Researcher: The target is a helix-turn-helix family protein from Bacillales: MSNKRENLIILRGEKSRREIAAILEITPQMLGAIERGSRTPSLNLAKKIADLYNKPIDDIFFNLKGNEMCLL

The starting binder is a nanobody: QVQLVESGGGLVQAGGSLRLSCTASGRSFSILTMAWFRQAPGKERDRVSAIVWRTGTTWYHDSVKGRFTISRDNAKNTVYLQMNSLKPEDTAVYYCAALTVDHDRGDAVEVYWGQGTQVTVSS

This is the structural model for those sequences.
């Protein structure tokens, strides 16, 4: 059963996991696990991810079609 | 783990009102945002309204502005959706959702969903 966070994969786009993980100061394996849903980020890491992609945290982590809200 | 329990759905005539409730319970969590989503048959699940827990800041989908009001009771970990002037197109299963910080799990950010409650608006 996959808890895949497809919106994160889409946001990363053409950039490699290695590139994004380096910016976030985590391993590419950790980023991959978060994208696949096998690991859940802490609030601090979730904020870093949201800031990197310039998206509200709830748009990313409610994992729905929303680029439409800026609540956090 | 956090559990969300919804109530308040039902059958109502067009122009009528319903109030939905959703209570979050569990151990060692904080709520970041609570939201109501809805899903009509054959359609994708859409966000109806949301409330930022700490500030009370609200958001509404354009289709419900002026008719629906979201509110919260911080002490009870409960979110409400007051639905007025209901229309047949509001017919859907309404889901409560919470974005939380789970303190027993390294402050992980988690999403929890309720079971859904049916709202049916007849002509």
């Amino acid at each position: 059963m996959s808890n895949k966070r497809e919106n994160l994969i889409i946001l990363r786009g053409e950039k490699s996991r290695r590139e994004i993980a380096a910016i976030l100061e985590i391993t590419p394996q950790m980023l991959g696990a978060i994208e696949r849903g096998s690991r859940t980020p802490s609030l601090n890491l979730a904020k870093k991810i949201a800031d990197l992609y310039n998206k509200p945290i709830d748009d990313i982590f409610f994992n729905l079609k929303g680029n439409e809200m800026c609540l956090l | 783990q956090v559990q969300l329990v919804e109530s308040g759905g039902g059958l109502v005539q067009a122009g009528g009102s319903l109030r939905l409730s959703c209570t979050a319970s569990g151990r060692s969590f904080s709520i970041l945002t609570m939201a109501w989503f809805r899903q009509a048959p054959g359609k994708e699940r859409d966000r109806v309204s949301a409330i930022v827990w700490r500030t009370g800041t609200t958001w509404y989908h354009d289709s419900v502005k002026g008719r629906f009001t979201i509110s919260r009771d911080n002490a009870k970990n409960t979110v409400y959706l007051q639905m007025n002037s209901l229309k047949p197109e509001d017919t859907a299963v309404y889901y409560c959702a919470a974005l939380t910080v789970d303190h027993d799990r390294g402050d992980a950010v988690e999403v929890y969903w309720g079971q859904g409650t049916q709202v049916t608006v007849s002509s």

Where do they meet?

Modeller: Mainly at target residues T40 to A46 and I57 to M69, each a mix of helix and loop. Numbering is sequential along each chain, with no antibody scheme. Every structure and outcome here reflects a computed view of the interface, and none is a laboratory measurement.

Researcher: Taking the starting nanobody as the working design, what does L99A in CDR3 do?

Modeller: Computed binding goes down. L99 rests against target D58, F61 and F62, while the mutant has no reliable placement. Alanine is probably too short to cover those aromatic rings.

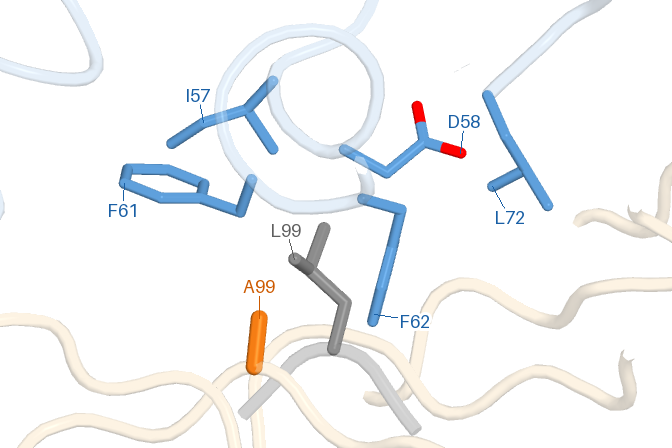
L99A near target D58, F61 and F62, with the old side chain gray, the new one orange and target residues blue. These views use one predicted model apiece and draw its polar contacts as dashes; some don't hold up in repeat predictions, and the text doesn't count them.

Researcher: And V52I/L99R?

Modeller: The calculation disfavors it. V52, in CDR2, touches target L71 and L72, but the mutant's contacts are uncertain. Arginine's charge may suit the target's phenylalanines poorly, despite nearby D58, though either replacement could be responsible.

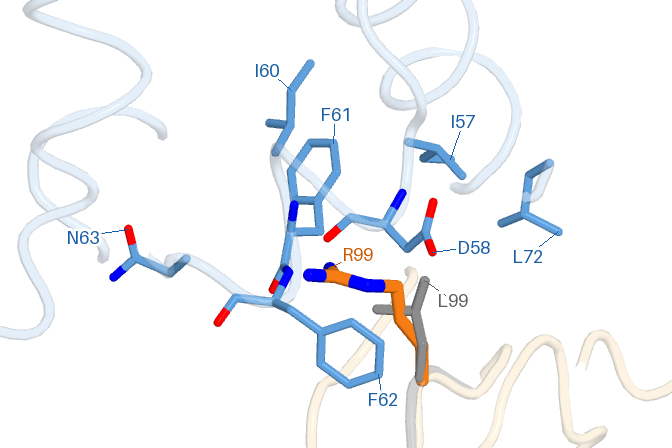
L99R laid onto the earlier pose, near target D58, F61 and F62.

Researcher: What about E110Q in CDR3?

Modeller: It is predicted to be harmless, without an advantage, so E110 stays. Both side chains touch and hydrogen-bond to target T40, suggesting the charge is dispensable. Binder R47 also picks up target L64.

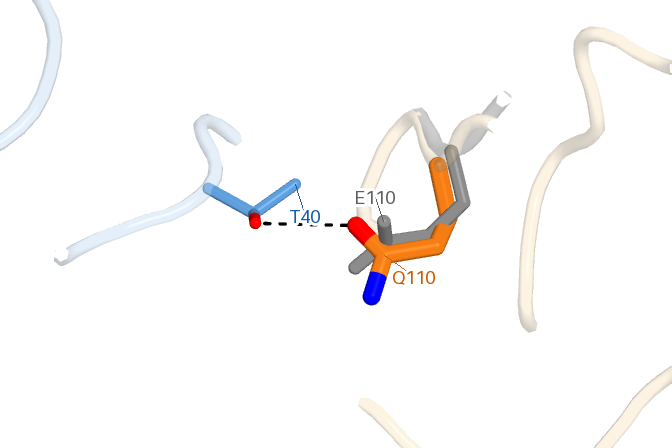
E110Q beside target T40.

Researcher: How does L32M in CDR1 fare?

Modeller: Predicted affinity is about the same. Leucine only grazes target L43 and L72, whereas methionine settles against L43 and I57. The closer contact brings no evident benefit, and leucine remains.

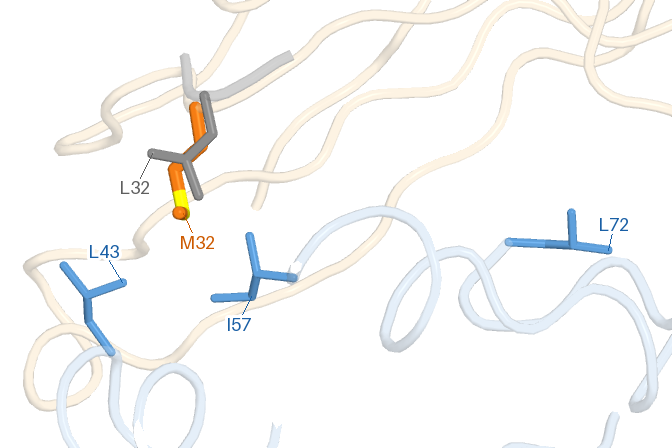
L32M with target L43, I57 and L72.

Researcher: What happens with W59H/V109Y?

Modeller: That pair is predicted to be harmful. W59, in CDR2, lies against target M69. V109, in CDR3, makes a backbone hydrogen bond with target P41 and nestles among L43, A46 and F61. The mutant cannot be placed confidently, and either hydrophobic contact could be disturbed.

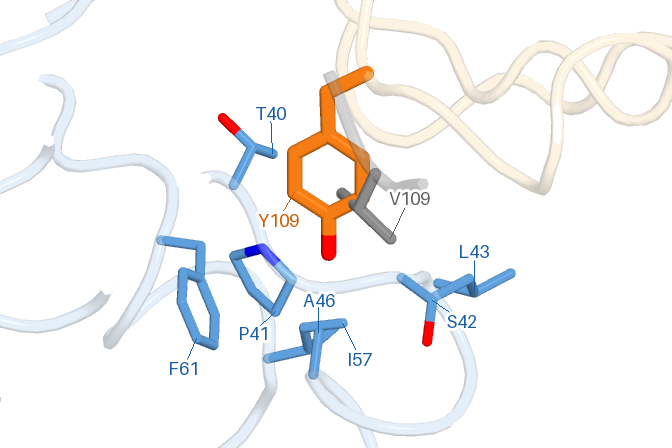
V109Y from the double mutant, near target P41, L43, A46 and F61.

Researcher: And V109Y alone?

Modeller: Predicted affinity is lower, so this replacement is enough to do harm. No dependable pose emerges, but tyrosine's ring is plausibly too bulky for the space valine fills.

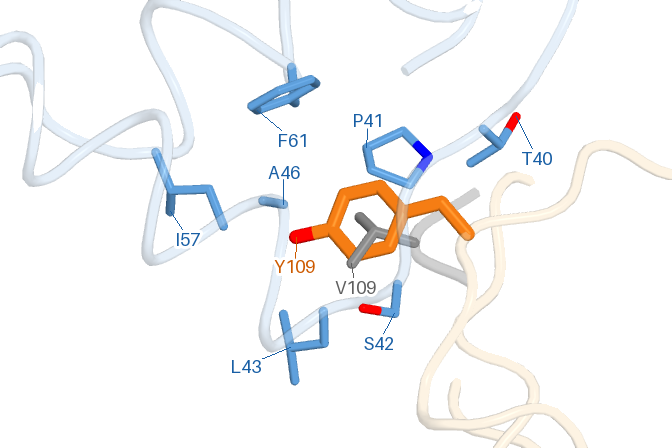
V109Y with target P41, L43, A46 and F61.

Researcher: What does L32G/L99R give?

Modeller: Computed binding drops, and the pose is uncertain. Glycine removes a marginal contact and may loosen CDR1, while arginine again replaces the leucine against target F61 and F62. The shared L99R is suspect, but never appears alone.

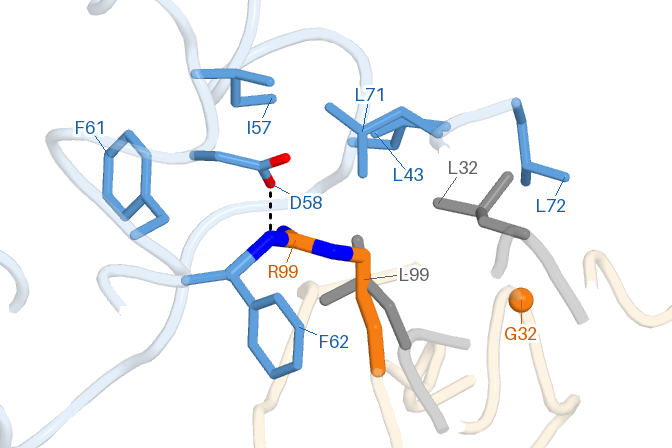
L32G/L99R near target L43, F61, F62 and L72.

Researcher: How about A108S/V109S?

Modeller: It is predicted to be damaging. Binder A108 touches target T40, next to the nonpolar patch that binder V109 covers. The serines' contacts are unresolved, but small polar groups would probably cover that patch poorly.

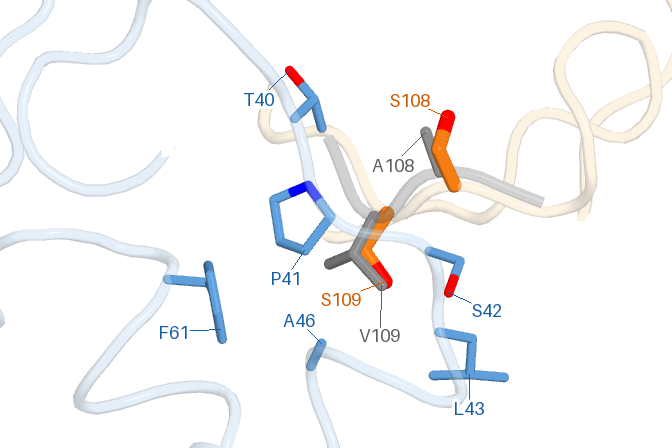
A108S/V109S laid onto the earlier pose, near target T40, L43 and F61.

Researcher: And G106N in CDR3?

Modeller: It is predicted to be tolerated, with some doubt because the mutant has no trustworthy pose. Glycine only brushes target S42, so there may be little to lose. The working design is still the starting sequence.

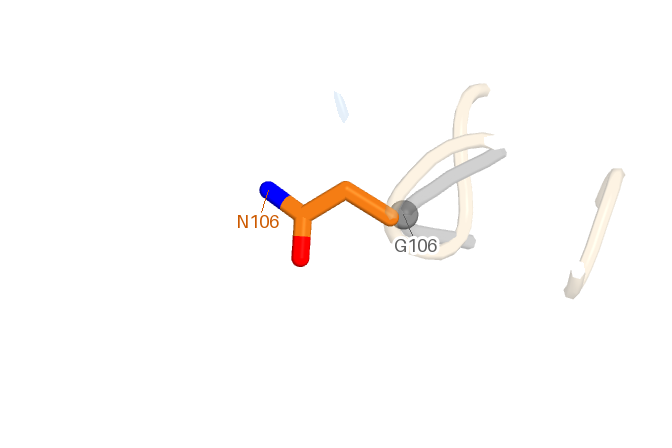
G106N, with no target residue close enough to draw.

Researcher: What comes of S28G/A108L?

Modeller: Computed binding goes up, and both replacements enter the working design. Position 28, in CDR1, has no consistent target contact before or after. L108 meets target T40 as alanine did, perhaps covering it more fully, though neither replacement is isolated. Meanwhile, binder V109 loses target A46, and binder E110 loses its hydrogen bond to target T40.

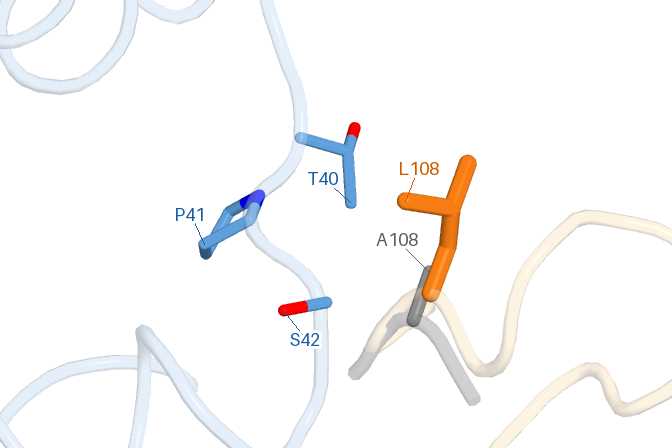
A108L beside target T40, P41 and S42.

Researcher: From there, what does A98S/D107E in CDR3 do?

Modeller: Computed binding is essentially unchanged, and neither is kept. Residue 98 still skims target F62. Residue 107 keeps its hydrogen bond to target L43, which joins two backbones and so needs no particular side chain. Binder T33 loses a hydrogen bond to target D58, with no apparent net cost.

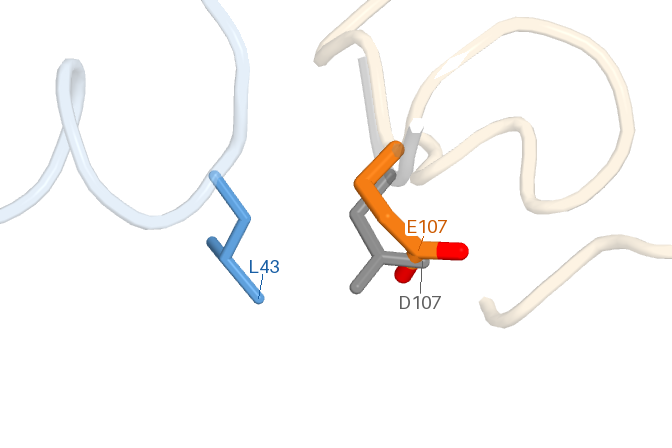
D107E beside target L43.

Researcher: What about V109Q?

Modeller: Predicted affinity is far lower. Valine bonds to the backbone of target P41 and leans on L43, while the mutant finds no convincing pose. Glutamine's amide would likely give up water there without finding good polar partners.

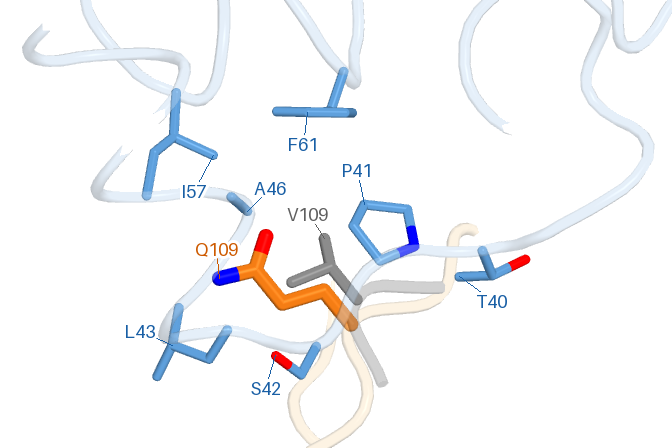
V109Q laid onto the earlier pose, near target P41, L43 and F61.

Researcher: And L108Q/V109M?

Modeller: This mutant is disfavored by the calculation, and its placement is unclear. Glutamine replaces the leucine against target T40. Methionine stays nonpolar, but its long, flexible chain may fit beside target L43 less well than valine. Their effects cannot be separated.

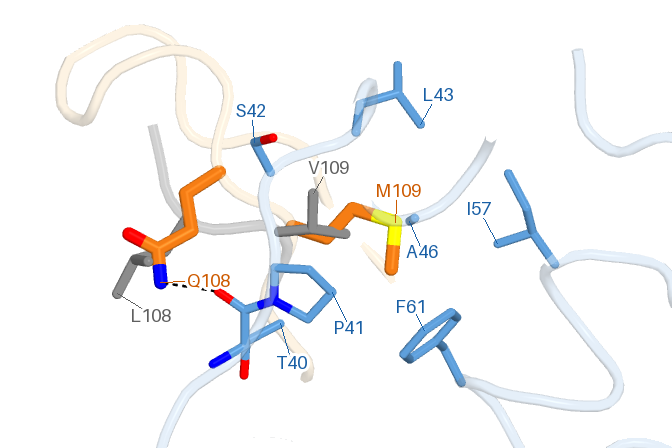
L108Q/V109M near target T40, L43 and F61.

Researcher: How does V109I fare?

Modeller: It is predicted to be advantageous and is carried forward. Isoleucine retains the backbone bond with target P41 and the contact with L43, adding packing against P41 and F61 and a backbone hydrogen bond to T40. It seems to preserve valine's branched shape while filling more space with one extra carbon. Binder L108 also reaches target S42, and framework E44 regains a salt bridge with target K65.

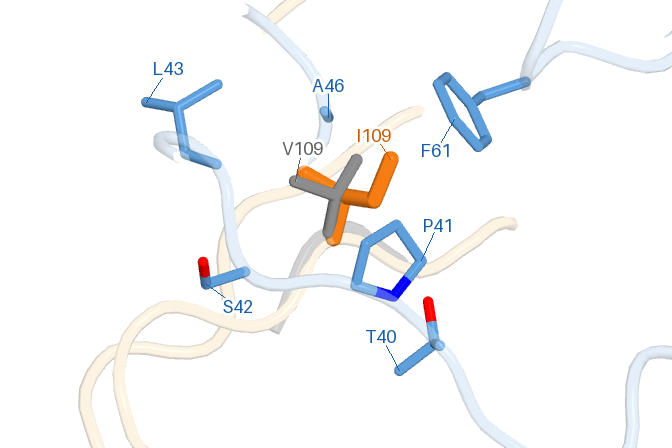
V109I with target T40, P41, L43 and F61.

Researcher: What does T33S/A97S do?

Modeller: The calculation favors it, so both join the working design. In CDR1, S33 keeps threonine's hydrogen bond to target D58 and contact with F62, but no longer presses against D58. In CDR3, S97 touches target F62 as alanine did. Binder E44 loses its salt bridge, and the contacts do not explain the gain.

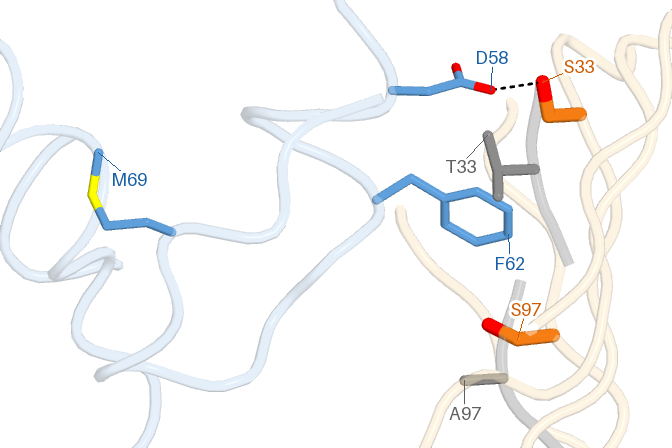
T33S/A97S with target D58, F62 and M69.

Researcher: And D102N in CDR3?

Modeller: Predicted affinity is higher, and the replacement is kept. Neither side chain holds a steady target contact, but the pose shifts: binder L32 now rests on target L43, and binder L99 leaves target F61. Removing the charge may alter how the loop sits, an indirect effect the contacts cannot establish.

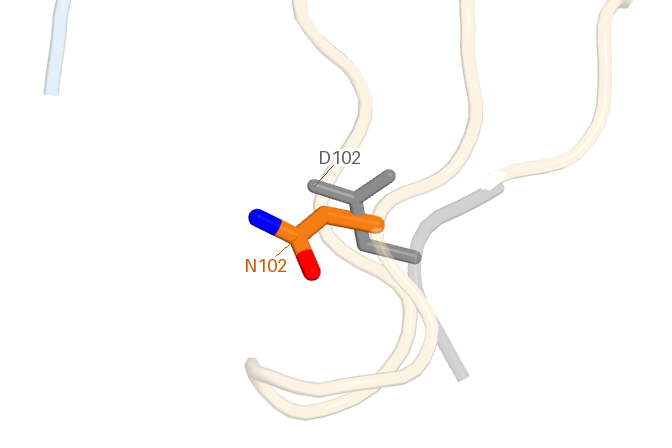
D102N, with no target residue near enough to show.

Researcher: Which design comes out best overall?

Modeller: The one carrying S28G/T33S/A97S/D102N/A108L/V109I: QVQLVESGGGLVQAGGSLRLSCTASGRGFSILSMAWFRQAPGKERDRVSAIVWRTGTTWYHDSVKGRFTISRDNAKNTVYLQMNSLKPEDTAVYYCSALTVNHDRGDLIEVYWGQGTQVTVSS

Its computed binding is far better than the starting nanobody's, with moderate confidence in the predicted interface.

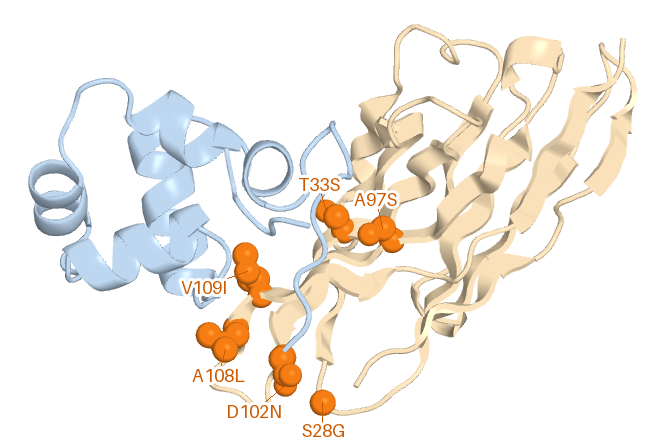
The final complex, with the target pale blue, the binder pale orange and side chains differing from the start as orange spheres.

Researcher: So what does this target want from a binder?

Modeller: The predictions favor covering two neighboring patches. At target T40 to L43, binder residues 107 and 109 supply backbone hydrogen bonds, L108 covers target T40 and S42, and I109 fits against target P41, L43 and F61. Position 109 appears to need a compact, branched, nonpolar side chain, with isoleucine ahead of valine.

At the other patch, binder S33, A35, S97, L99 and V111 surround target F62 with small or aliphatic side chains. Alongside, binder S33 hydrogen-bonds to target D58, and framework R47 pairs with target D59. Away from the contacts, neutral asparagine is favored over aspartate at binder position 102.

The predictions argue against shrinking binder L99 to alanine, or placing tyrosine or especially glutamine at 109. Arginine at 99 and serine or methionine at 109 also look unfavorable, though that evidence comes only from paired replacements.